The starting design is an antibody Fv modelled against a DUF739 domain-containing protein. Structures and binding outcomes alike are computed, not measured.

Target: MDYDLLKVKMKKNKVTYETMAKLLGLTLNGFANKINRTNSSGFYVDEANLIRQKLNLSQEEAFTIFFNN

Starting design: VH: EVQLLESGGGVVQPGGSLRLSCAASGFTISDHSYNWVRQAPGRGLEWVSAISGNIGTTYYADSVKGRFTISRDNSKNTLYLQMNSLRAEDTAVYYCAKSGYKPFGRVKFEYLEYWGQGTLVTVSS VL: DIVMTQSPLSLPVTPGEPASISCRSSQSLLNFFGFNYLDWYLQKPGQSPQLLIYLASYRFSGVPDRFSGSGSGTDFTLKISRVEAEDVGVYYCMQKLQYPYTFGQGTRLEIK

Numbering runs sequentially along each chain. HC and LC mark the binder's heavy and light chains, and unlabelled residues are the target's.

HC V107 and LC F33 sit on a hydrophobic patch formed by V45, F66 and F67, while HC K108 pairs its backbone with F43 and V45. HC H32, HC Y101 and HC E110 gather around Y44, and HC N54 and HC I55 reach the G25 to T27 stretch.

## Mutant 1: HC 103

The substitution is P to L at HC position 103, a CDR-H3 site with no steady target contact. Relative to the start, it makes the Fv a better predicted binder and is carried forward.

The leucine has no steady contact either, but HC V107 gains A48 and HC K108 packs against F43, while LC Y37 loses a hydrogen bond to D46. Removing proline may let the loop settle differently.

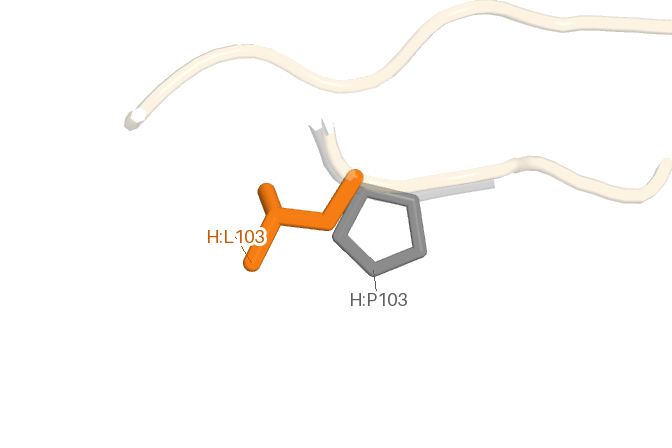
P to L at HC 103, with the old side chain gray, the new one orange and no target residue (blue in the close-ups) near enough to draw. Dashes in these pictures mark polar contacts in a single prediction; some don't hold up in repeat predictions, and the text doesn't count them.

## Mutant 2: HC 55 and 107

This mutant pairs I to T at HC position 55 with V to W at HC position 107. The isoleucine lies against G25 and L26, and the valine against V45, A48, F66 and F67. Next to the best design so far, it is predicted to bind far worse.

No reliable pose emerges. Tryptophan may be too bulky for the valine's niche, though the threonine could also contribute.

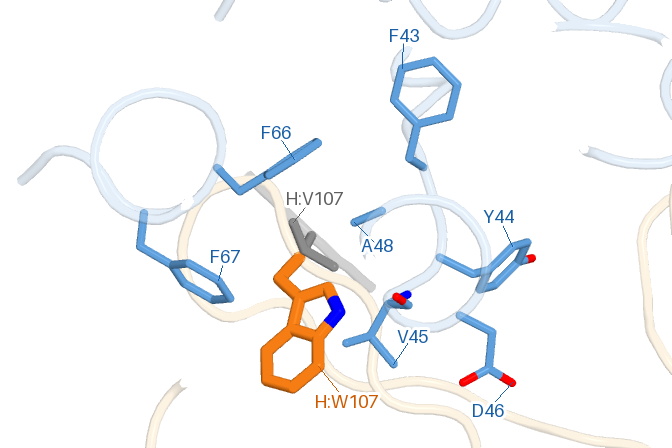
V to W at HC 107, laid onto the earlier pose, near V45, A48, F66 and F67.

## Mutant 3: HC 55 and 106

Next come I to R at HC position 55, which touches G25 and L26, and R to G at HC position 106, which packs against M1, Y3 and F66 and hydrogen-bonds to the T64 and I65 backbone. The predicted call: enhanced binding. Both are carried forward.

HC R55 hydrogen-bonds to the K22 backbone, and HC G106 keeps a backbone bond to F66 while adding one to F43. HC N54 gains bonds to the L24 backbone and E47, though HC D31 loses its salt bridge with K34. Glycine may let the loop lie closer, but the credit cannot be divided.

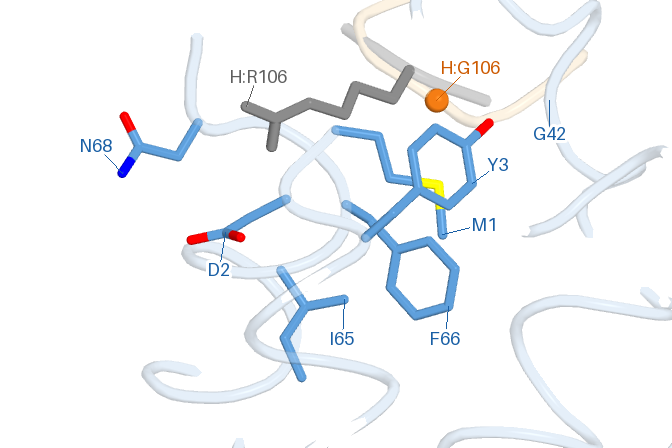
R to G at HC 106, with M1, Y3, G42, I65 and F66.

## Mutant 4: HC 110

The substitution is E to M at HC position 110, which rests on Y44. Relative to the best design so far, it makes the Fv a poorer predicted binder.

Methionine still meets Y44, and the HC D31 salt bridge returns, but HC N54 loses L24, G25 and E47. A slight repositioning may be responsible, as the local packing does not explain the drop.

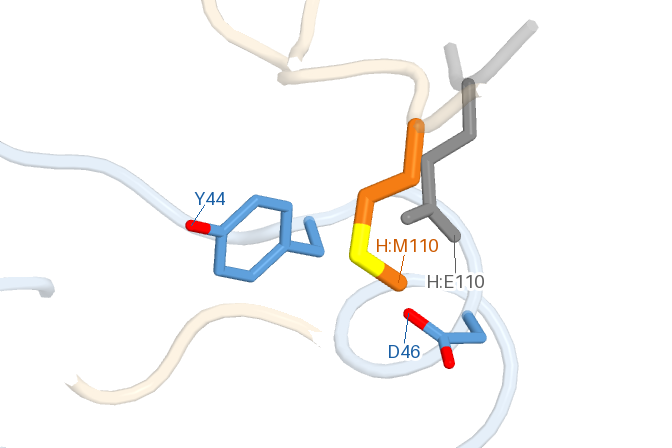
E to M at HC 110, beside Y44 and D46.

## Mutant 5: LC 33

Here the change is F to L at LC position 33, a CDR-L1 residue covering V45, A48, F66 and F67. The mutant is predicted to bind worse than the best design so far.

Leucine reaches only A62 and F67, and LC F32 picks up V45 and A48 while losing its backbone bond to Q59. A smaller aliphatic side chain probably covers this patch less well than an aromatic ring.

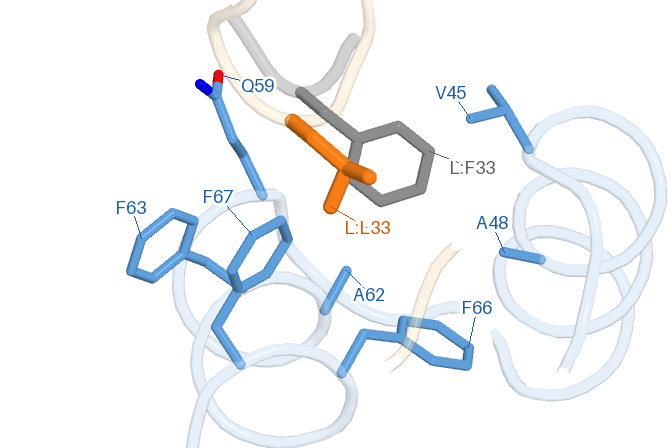
F to L at LC 33, with V45, A48, A62, F66 and F67.

## Mutant 6: HC 107 and LC 31

This mutant combines V to E at HC position 107, on the hydrophobic patch, with N to T at LC position 31, which only grazes V45. The predicted call: greatly reduced binding.

The model finds no convincing placement. Burying a carboxylate among nonpolar residues is probably costly, although the threonine's share is unknown.

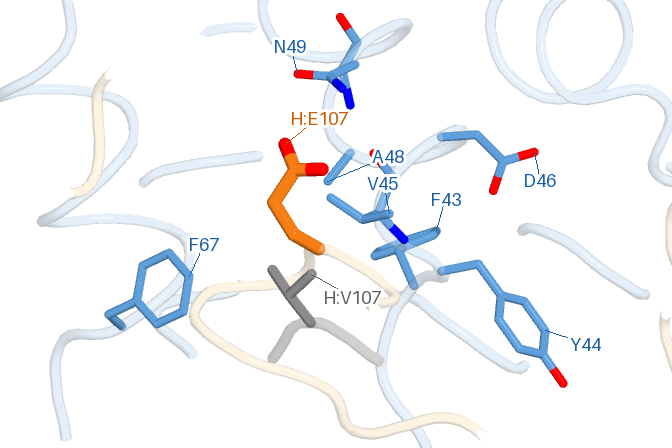
V to E at HC 107, laid onto the earlier pose, near V45, D46, A48 and F67.

## Mutant 7: LC 31

The substitution is N to L at LC position 31, at the edge of V45. Relative to the best design so far, it makes the Fv a far poorer predicted binder.

Leucine brushes V45 just as lightly, yet across the interface HC N54 loses L24 and G25, and HC R55 loses K22. Local contacts do not explain this. The small polar asparagine may help shape CDR-L1.

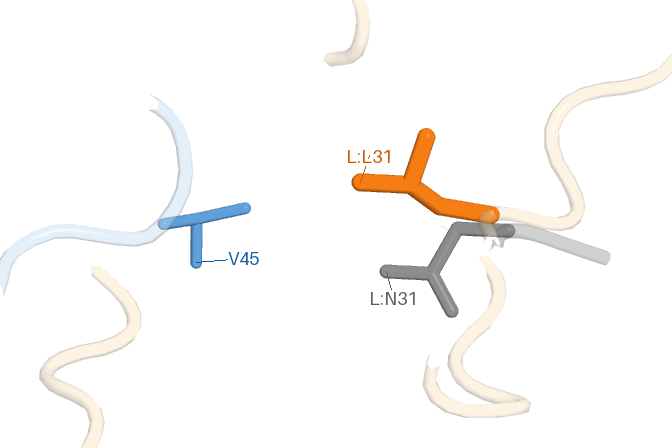
N to L at LC 31, beside V45.

## Mutant 8: HC 106 and LC 33

The substitutions are G to D at HC position 106, whose backbone bonds to F43 and F66, and F to Q at LC position 33, on the hydrophobic patch. Next to the best design so far, the mutant is expected to bind far worse.

No dependable pose results. Aspartate may disturb the backbone pairing, and glutamine puts a polar amide on a nonpolar surface. Either could be responsible.

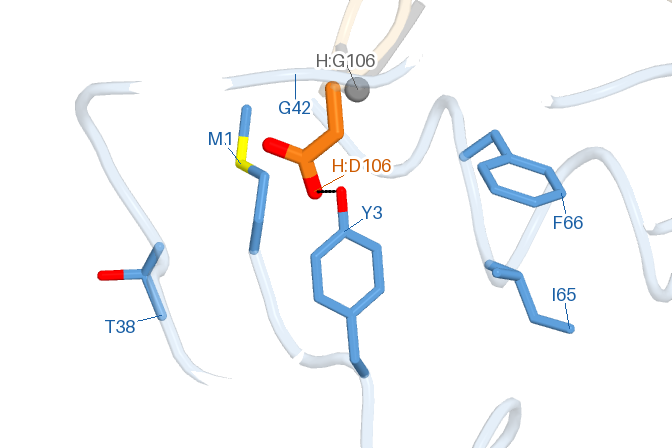
G to D at HC 106, with Y3, G42, I65 and F66.

## Mutant 9: HC 107 and LC 32

This mutant carries V to S at HC position 107, again on the patch, and F to P at LC position 32, which packs against R52 and Q59. The predicted call: much weaker binding.

Serine hydrogen-bonds to the F66 backbone and touches F67 but gives up V45 and A48. Proline meets N49 and R52, and HC N54 trades its contacts with L24, G25 and E47 for a bond to T27. The new hydrogen bonds probably cannot repay the lost packing, though neither substitution is isolated.

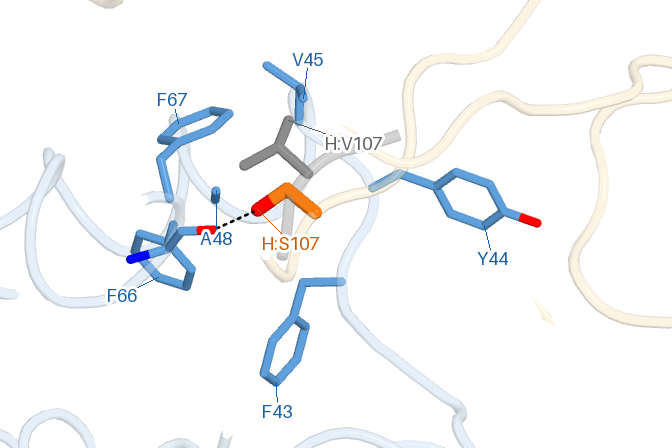
V to S at HC 107, with V45, A48, F66 and F67.

## Mutant 10: HC 32 and LC 31

Here H to W at HC position 32, which rests on Y44, accompanies N to V at LC position 31, which grazes V45. Together they make the Fv a poorer predicted binder than the best design so far.

Neither new residue holds a steady contact. HC E110 gains a hydrogen bond to Y44, but HC N54 again loses L24, G25 and E47. The rigid indole may fit poorly, or the valine may unsettle CDR-L1.

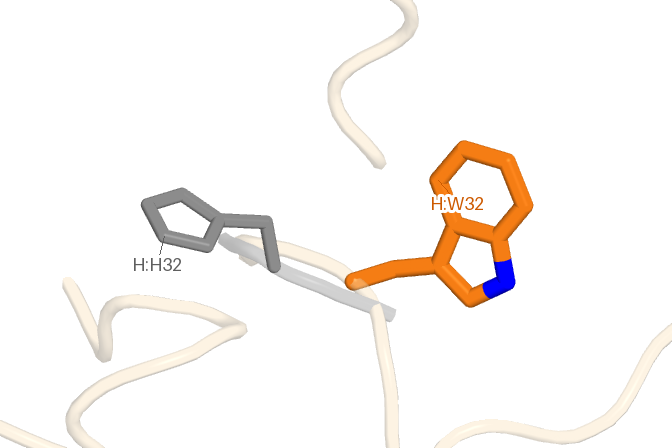
H to W at HC 32, with the old binder laid onto the new pose and no target residue near enough to draw.

## Mutant 11: HC 54 and LC 33

The substitutions are N to R at HC position 54, which bonds to E47 and the L24 backbone, and F to S at LC position 33, on the patch. This mutant is predicted to bind far worse than the best design so far.

Its placement is too uncertain to read. Serine likely leaves the patch uncovered, and arginine may be too long to replace the asparagine's bonds.

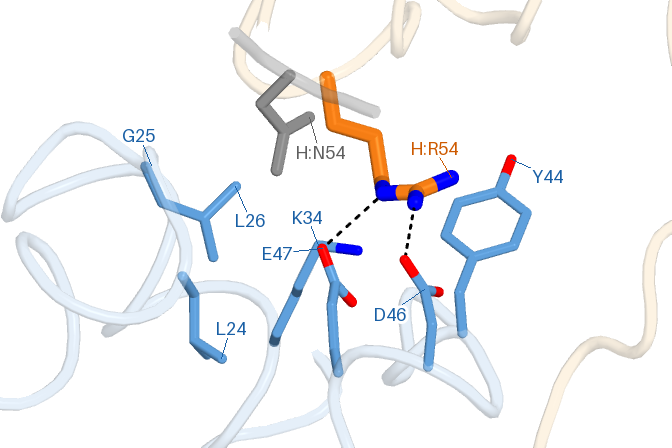
N to R at HC 54, with L24, G25, L26 and E47.

## Mutant 12: HC 104 and 108

This mutant has F to T at HC position 104, which touches F67, and K to T at HC position 108, which lies along S41, F43 and Y44 and pairs with the target's backbone. The predicted call: sharply reduced binding.

No trustworthy pose appears. Short, branched threonines may lose packing or distort CDR-H3, and their effects cannot be separated.

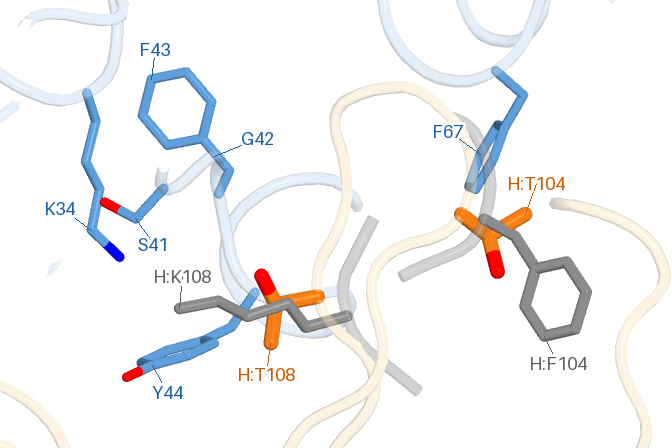
K to T at HC 108 and F to T at HC 104, with S41, F43, Y44 and F67.

## Mutant 13: HC 103 and LC 32

Next are L to S at HC position 103, which skims S40 to G42, and F to L at LC position 32, which meets R52 and Q59. Relative to the best design so far, they make the Fv a far poorer predicted binder.

Serine has no steady contact, leucine keeps only R52, and HC G106 loses its bond to F43. A shifted CDR-H3, the missing ring, or both may be the cause.

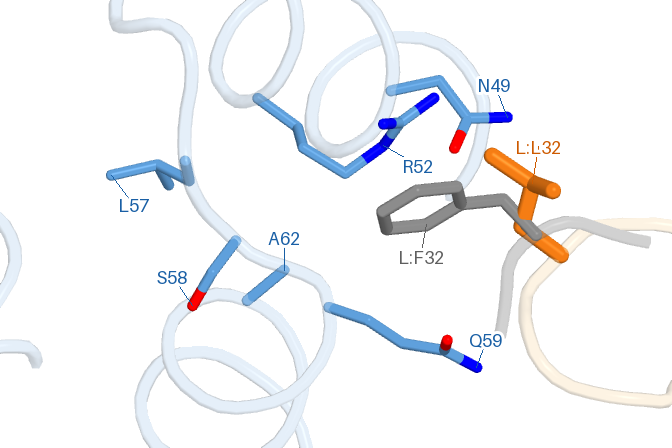
F to L at LC 32, with N49, R52, S58, Q59 and A62.

## Mutant 14: HC 32 and LC 37

This mutant pairs H to R at HC position 32, on Y44, with Y to M at LC position 37, on V45. Next to the best design so far, it is predicted to bind better, and both substitutions are carried forward.

Arginine keeps Y44 and forms salt bridges with D46 and E47. Methionine has no steady contact, but LC F32 gains S58 and LC F33 gains N49 and R52. A long, flexible cation suits the acidic pair and plausibly helps, though it is not tested alone.

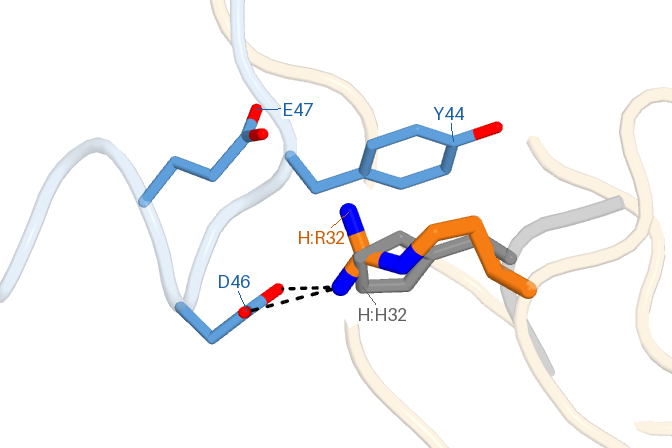
H to R at HC 32, with Y44, D46 and E47.

## Mutant 15: HC 104

The substitution is F to H at HC position 104, now only lightly touching F66 and F67. The predicted call: little change in binding. The phenylalanine stays.

Histidine just brushes F67, suggesting that this peripheral site tolerates a more polar ring.

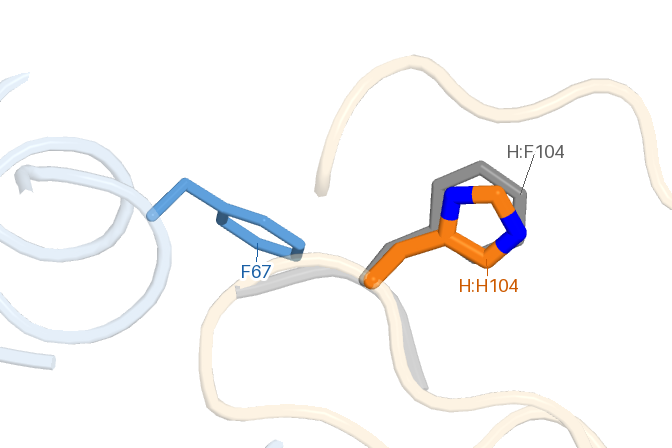
F to H at HC 104, beside F67.

## Mutant 16: LC 31 and 33

The substitutions are N to D at LC position 31, grazing V45, and F to W at LC position 33, which spans the patch and reaches N49, R52 and A62. They leave the Fv a roughly equivalent predicted binder, and neither is kept.

Aspartate still grazes V45. Tryptophan loses V45 but adds F63 and hydrogen-bonds to N49, while HC F109 loses F67 and LC F32 loses S58. Both replacements resemble the originals, which may explain the tolerance, although opposing effects could cancel.

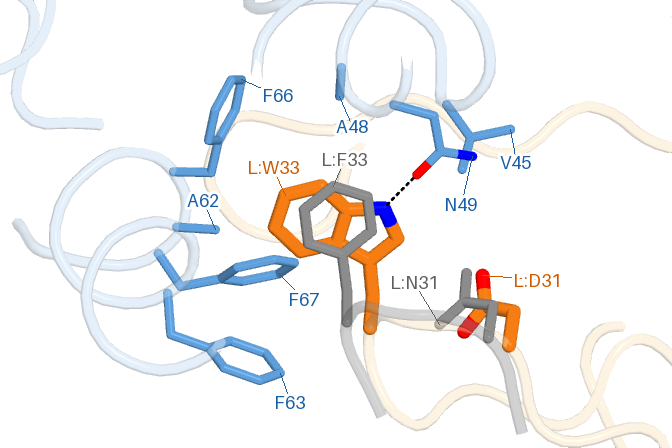
F to W at LC 33 and N to D at LC 31, with V45, N49, F63, F66 and F67.

## What the target wants

The best design overall is mutant 14, with HC R32, HC R55, HC L103, HC G106 and LC M37. It has a confidently modelled interface and is predicted to bind far better than the start.

Final design: VH: EVQLLESGGGVVQPGGSLRLSCAASGFTISDRSYNWVRQAPGRGLEWVSAISGNRGTTYYADSVKGRFTISRDNSKNTLYLQMNSLRAEDTAVYYCAKSGYKLFGGVKFEYLEYWGQGTLVTVSS VL: DIVMTQSPLSLPVTPGEPASISCRSSQSLLNFFGFNMLDWYLQKPGQSPQLLIYLASYRFSGVPDRFSGSGSGTDFTLKISRVEAEDVGVYYCMQKLQYPYTFGQGTRLEIK

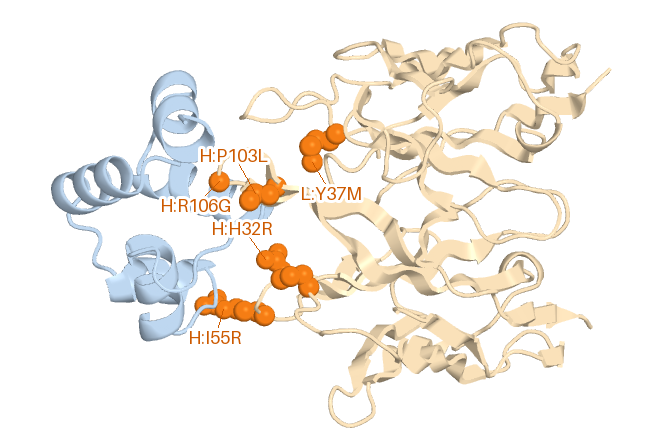
The whole final complex, target pale blue and binder pale orange, with side chains that differ from the start as orange spheres.

The predictions favor nonpolar cover over V45, A48, F66 and F67, with a compact valine at HC 107 and a large aromatic at LC 33, flanked by LC F32 against R52 and Q59. They favor CDR-H3 backbone pairing through HC G106 and HC K108, and leucine over proline at HC 103. Around Y44 they favor keeping HC E110 and placing arginine at HC 32, within reach of D46 and E47. Near K22 to G25, they favor the hydrogen bonds of HC N54 and HC R55.

The choices to avoid are a smaller or polar residue at LC 33, a bulky, charged or polar one at HC 107, and an aliphatic one in place of the small polar side chain at LC 31. Many of these preferences come from paired substitutions, so the evidence is most direct for LC 31, LC 33, HC 103 and HC 110, each of which is also changed alone.